# A minibinder meets a CENP-V/GFA protein

Our target is a CENP-V/GFA domain-containing protein from Alphaproteobacteria. The site we will look at takes in the helices near its C-terminus, along with neighbouring loops and strands.

Here is the target: MVMEGGCACGEVRYRVDADPIFVNNCHCSLCQRQSGAASAVNAFVEVDHLHLLSGDLSEHVVPTGSGKTQVIVRCANCGTAVWSFYPRLGRAGAAIRVGTLDDRSAIRPDAAIFVADRSDWTALPADVPVFEASYKPADVLPPDRLARLMALAARAEPLA

And here is our starting minibinder, 63 residues long: GNHSYYSNREMLEIFEAQKEAVLKGDKSDGKAPEWFDNDEEQLEDLEYLIEYLKEQIKEEEQQ

The predicted pose of the binder on its target:
């Protein structure tokens, strides 16, 4: 599929020309703090399928809970986070913030993760596996998506 | 959708090389991702994907 998205001010526009490898609804405390929301929904794709159409980006290098590096990519004008680079996939895979897609209902989570940190007033997505922390990809992903993930990880340089 | 950066044959080659490296105990060339807890988990996933890819290539060659 082809999807488009952008920031709140309209200056950043982007296109994604592949289905996500996987989509996580993450309830960890860091996702809550970084977004100011009850959770984040991240759709992971090979960066080769992610195309900036307009606008300027700023990068924000931050530590994760493990101390390894995350890079948050934001609209340089309004600060909307549009995607991140996480340690395991480095810059080879982008975690697109699903809330910045134009048609957000076209993307559904494969799992809800780190629900141990979930605020008790939030709802979980229906009909998806729920994990107190994370999951082993082979337990959730069909083989075509698992192969994409493993191949992407093979070429990735993890962030320190 | 199957929107892969690599062809099935290219992925098969990558995974066969990673499997060989793990079996030799040499991970310098095929750098395993940190998400595997141990070599057994990595080998299980690699063998699963190798078999899957061989079947996909076989189907492609019959079309």

Nothing here rests on measurement; every structure and every effect on binding is predicted. Each trial mutates the best design so far, which we will call the reference, and mutations carry forward only when the variant improves on it.

## The binder's helices

Trial 1 puts D45I in the binder's second helix, and is predicted to strengthen binding greatly. The starting design has no reliable placement on the target, whereas I45 now rests against target A138 and M150. Burying a carboxylate is costly, so a hydrocarbon side chain probably suits this nonpolar patch much better. We keep D45I.

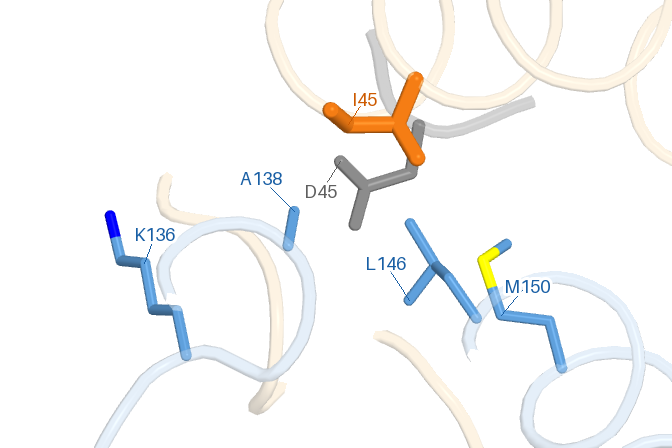
Binder mutation D45I, with the old side chain in gray, the new one in orange, and target K136, A138, L146 and M150 in blue. Here and below, any dashes link polar atoms that lie close in one sampled model; only those that persist from model to model count as bonds in the text.

Trial 2 combines Y6M in the N-terminal loop with M11V and F15D in the first helix. Set against the reference, this is a far weaker predicted binder. All the original residues lean on target A151; M11 and F15 also cover target A147, and F15 reaches M150. The variant finds no dependable pose. I suspect the charge at position 15, though the mutations cannot be separated.

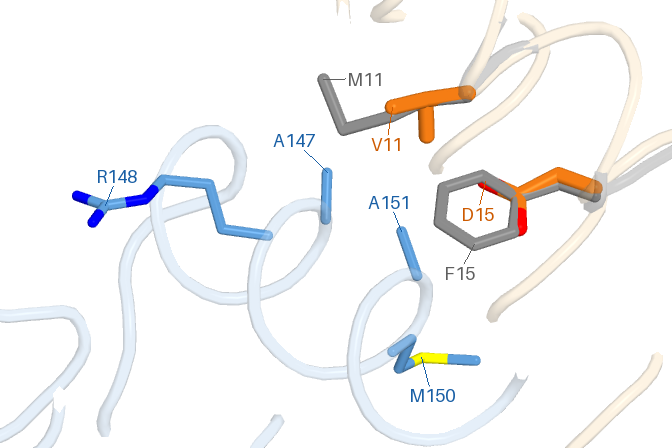
M11V and F15D, overlaid on the reference pose beside target A147, R148, M150 and A151.

## The N-terminal loop

In trial 3, Y5V, E34D, F36S and E51K seem, by prediction, to strongly disfavor complex formation relative to the reference. Valine keeps the tyrosine's packing on target E46 and D48 but loses its contact and hydrogen bond with target R155. In the binder's central loop, D34 gives up the salt bridge to target R88, and S36 leaves target M150. Binder position 51 makes no lasting contact either way, while binder Y48 gains target L146. No single loss can take the blame.

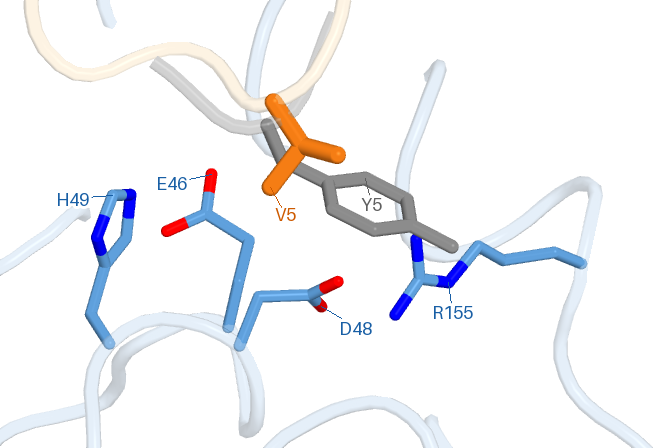
Y5V beside target E46, D48, H49 and R155.

Trial 4, with Y5K, I14Y and Q18Y, is expected to leave the binder far less able to bind. In the reference, Y5 lies against target E46, D48 and R155, while I14 and Q18, in the first helix, only graze the area around target A154. The variant cannot be placed with confidence, so its contacts offer no explanation.

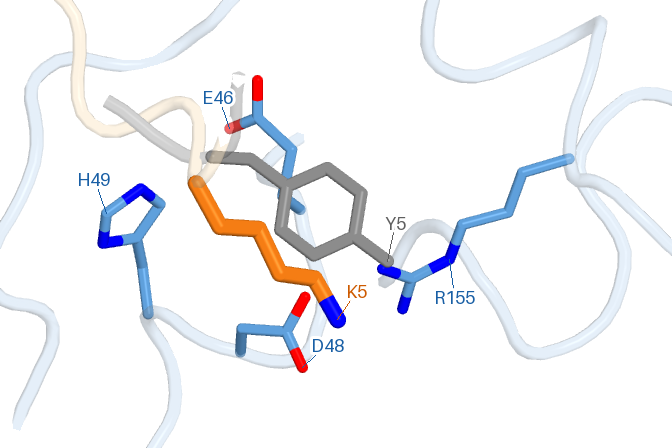
Y5K, overlaid on the reference pose near target E46, D48, H49 and R155.

Trial 5 brings H3Q, Y5P and K24A, and computed affinity improves over the reference. Binder Q3 retains a backbone hydrogen bond to target H49, adds packing on target A18, D19 and R148, and hydrogen-bonds to both the side chain and backbone of D19. Binder P5 still meets target E46 and D48, so the tyrosine's bond to R155 is dispensable here. Position 24 stays out of contact. Glutamine's amide plausibly anchors the loop, and proline may stiffen it. All three mutations carry forward.

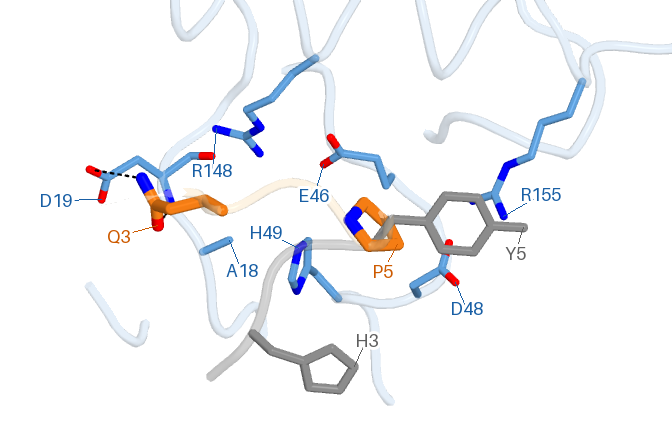
H3Q and Y5P, with the old binder overlaid on the new pose, among target A18, D19, E46, D48, H49, R148 and R155.

## The central loop and its flanking helices

Trial 6 places W35Q in the central loop and E41Q, Y48L and Y52M in the second helix, which greatly weakens predicted binding. Binder W35 spans target R88, P137, L149, M150 and A153; glutamine keeps only P137. Neutral Q41 loses the salt bridge to target K136, L48 lets go of target P143, and M52 of target D144. Binder L49 also loses target L146, although I14 gains target R155. Stripping away so much aromatic surface is a likely contributor.

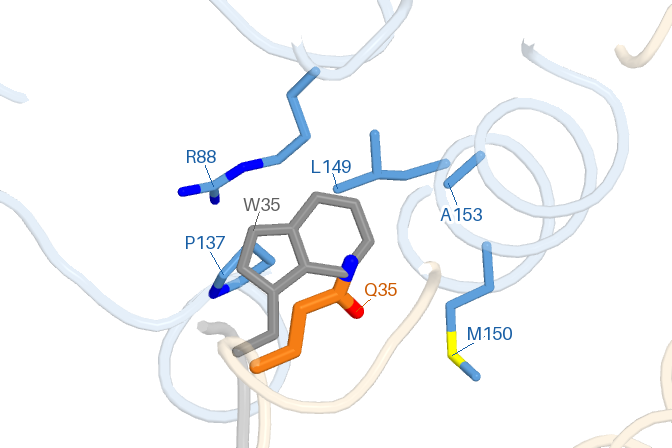
W35Q with target R88, P137, L149, M150 and A153.

Trial 7's variant, with S4Q, M11E, K31A and E34Q, is modelled as a much weaker binder than the reference. Q4 gains a backbone hydrogen bond to target D48, A31 meets target A153, and position 34 still just brushes target R88. But E11 sets a charge against target A147 and A151, where methionine was nonpolar, and binder Q3 loses its hold on target D19. Either could outweigh the gains.

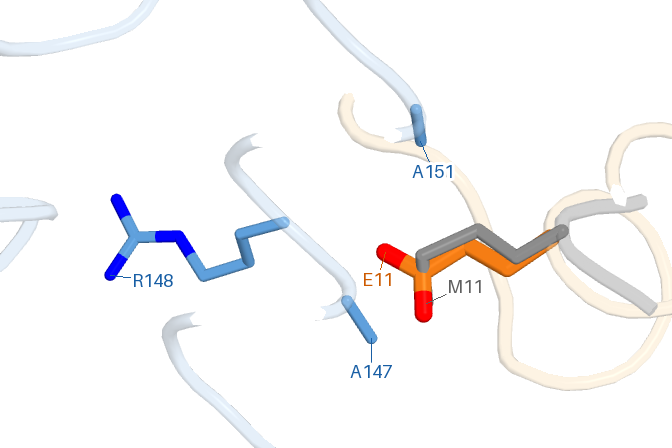
M11E beside target A147, R148 and A151.

Relative to the reference, trial 8's I14F, F15G, D37E and E41D are predicted to strongly disfavor the complex. Binder F14 packs more fully on target A151 and A154, but G15 removes the ring covering target A147, M150 and A151, and glycine may also loosen the helix. Binder D41 preserves its salt bridge to target K136, while E37 hardly reaches it. Elsewhere, W35 loses target R88 and I45 loses target M150.

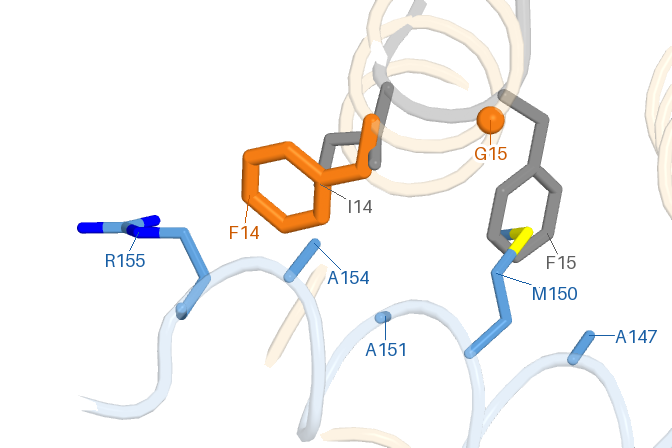
I14F and F15G against target A147, M150, A151, A154 and R155.

Trial 9 introduces Q18M, A32K, F36H and I45S, and we expect a binder much less able to hold the target. Small, polar S45 only skims target A138 and M150, which fits the preference we saw in trial 1. Binder H36 still meets M150, M18 remains marginal, and K32 makes no stable contact. New links from binder K31 to target E157 and from P33 to target A153 apparently cannot compensate.

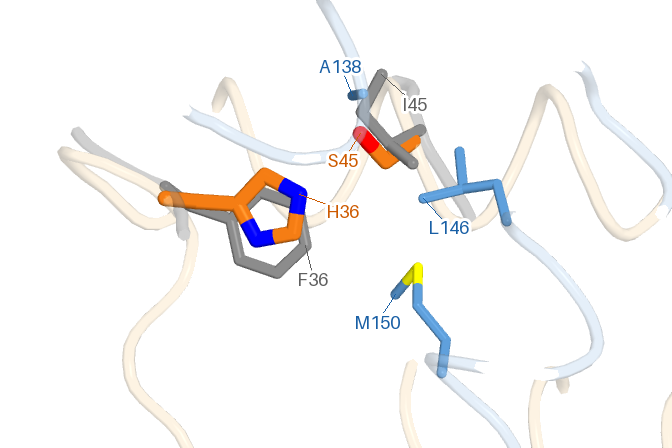
I45S and F36H near target A138, L146 and M150.

With Y6F, F36L and L46V in trial 10, computed affinity declines sharply from the reference. Binder F6 still lies on target A151 and R155, and L36 on target M150. The shorter V46 loses M150, as does neighbouring I45, and binder D37 loses its salt bridge to target K136. These indirect losses may matter, but the contacts do not clearly explain so large a drop.

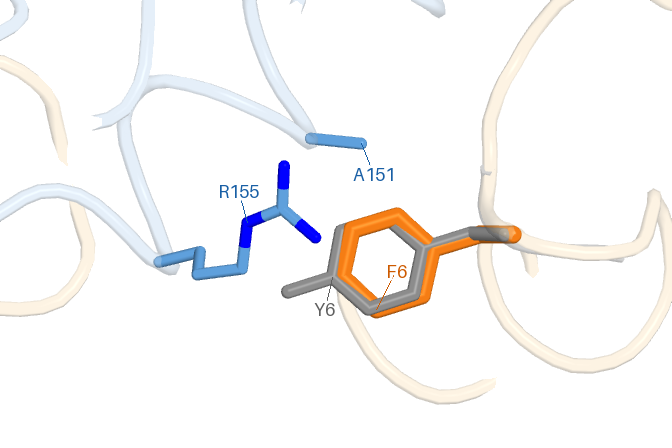
Y6F beside target A151 and R155.

Trial 11 makes I14M, D29K, F36V and Q42H in the binder, strengthening predicted binding. M14 settles on target A151, which isoleucine only grazed; K29 has no steady partner, and H42 just brushes target M150. Binder V36 and L46 both leave M150, and W35 leaves target A153, but notice that binder P33 now covers both, while Y48 gains target L146. The benefit may come from this shared repacking. This variant becomes our reference.

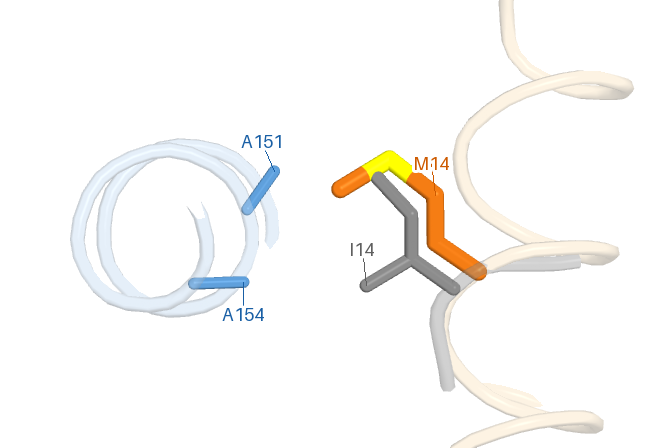
I14M with target A151 and A154.

## The nonpolar face and its polar rim

Trial 12's Q3H, F15L and Y48F seem, in the prediction, to make complex formation far less favorable than for the reference. Binder H3 keeps packing and a backbone hydrogen bond at target D19, but lacks glutamine's wider network. L15 no longer reaches target M150, nor F48 target L146. The N-terminal loop also shifts: P5 trades target E46 and D48 for A18, H49 and R148, and binder Y6 leaves target A151. Both the shift and the thinner packing probably contribute.

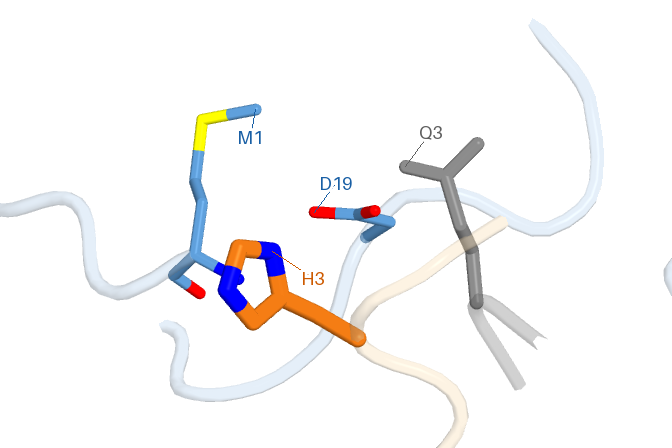
Q3H, with the old binder overlaid on the new pose, near target M1 and D19.

Trial 13, with P5E, F15M, L49M and Y52V, is expected to leave the binder far less capable of binding. No trustworthy pose emerges. In the reference, L49 of the second helix nestles among target P143, L146, A147 and M150, while F15 and Y52 cover the same target helix. Their replacements remain hydrophobic, so shape may matter. Alternatively, glutamate at position 5 could be repelled by target E46 and D48.

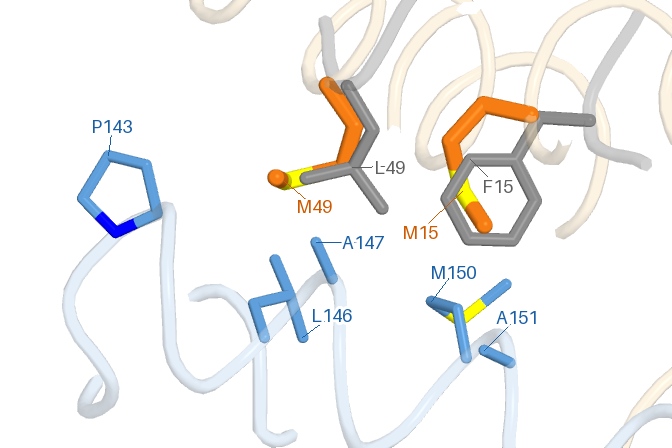
L49M and F15M, overlaid on the reference pose with target P143, L146, A147, M150 and A151.

Trial 14 makes E34H alone, and computed affinity is about on par with the reference. This loop residue exchanges a salt bridge with target K68 for packing on target R88. That suggests the bridge is replaceable, but without a gain, E34 stays.

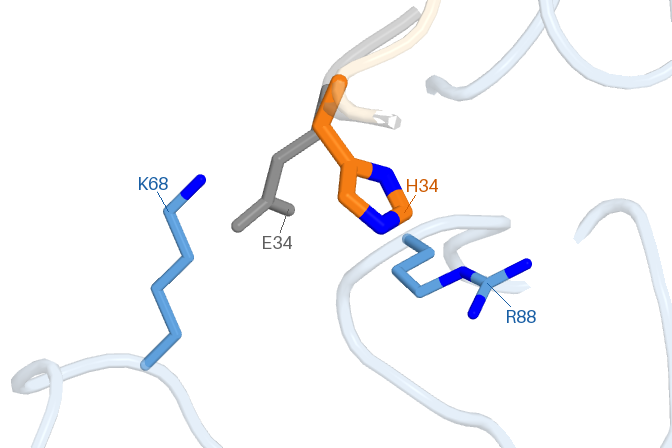
E34H with target K68 and R88.

Trial 15's variant carries P5V, M14I, E34D and H42Q, and against the reference it is a weaker predicted binder. V5 still meets target E46 and D48, D34 forms its salt bridge with target R88 instead of K68, and binder S4 gains target R148. The restored I14 and Q42 make no sustained contact. Losing methionine's packing on target A151, or proline's rigidity, could account for the decline.

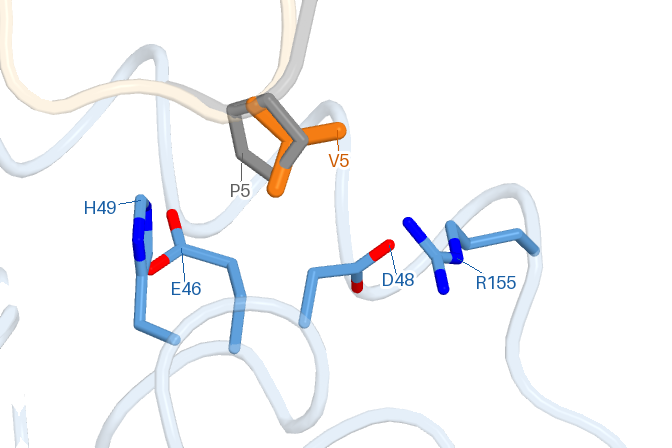
P5V beside target E46, D48, H49 and R155.

Relative to the reference, trial 16's F15L, D37G and L49K are predicted to disfavor the complex heavily. The variant has no convincing placement, so we reason from the reference. Lysine would bring charge among target P143, L146, A147 and M150, glycine cannot form the salt bridge to target K136, and leucine offers less surface than the ring of binder F15.

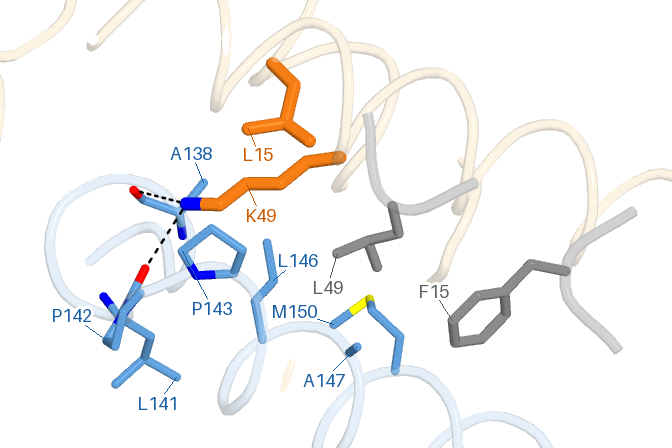
L49K and F15L, overlaid on the reference pose near target P143, L146, A147 and M150.

## The whole interface

The best design is the one from trial 11, carrying H3Q, Y5P, I14M, K24A, D29K, F36V, Q42H and D45I. It is predicted to bind far better than the start, with a confidently modelled interface.

Here is its sequence: GNQSPYSNREMLEMFEAQKEAVLAGDKSKGKAPEWVDNDEEHLEILEYLIEYLKEQIKEEEQQ

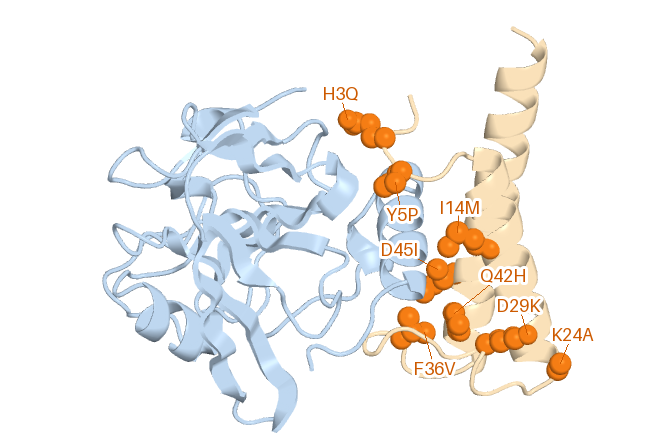
The final complex, with the target in pale blue, the binder in pale orange, and side chains that differ from the start as orange spheres.

So what does this target want? The predictions favor nonpolar cover for its helical face around M150. The clearest evidence is for isoleucine at binder position 45, the only gain isolated by a single mutation. The grouped mutations point to leucine at binder position 49, phenylalanine at 15, methionines at 11 and 14, tryptophan at 35, and tyrosines at 6, 48 and 52.

Around the rim, they favor a hydrogen-bonding glutamine at binder position 3 facing target D19, proline at 5, and acidic side chains at 37 and 41 facing target K136. Binder position 34 accepts glutamate or histidine. They argue against putting charged or small polar residues on the nonpolar face, and against trimming the binder's rings at 15, 35, 48 and 52.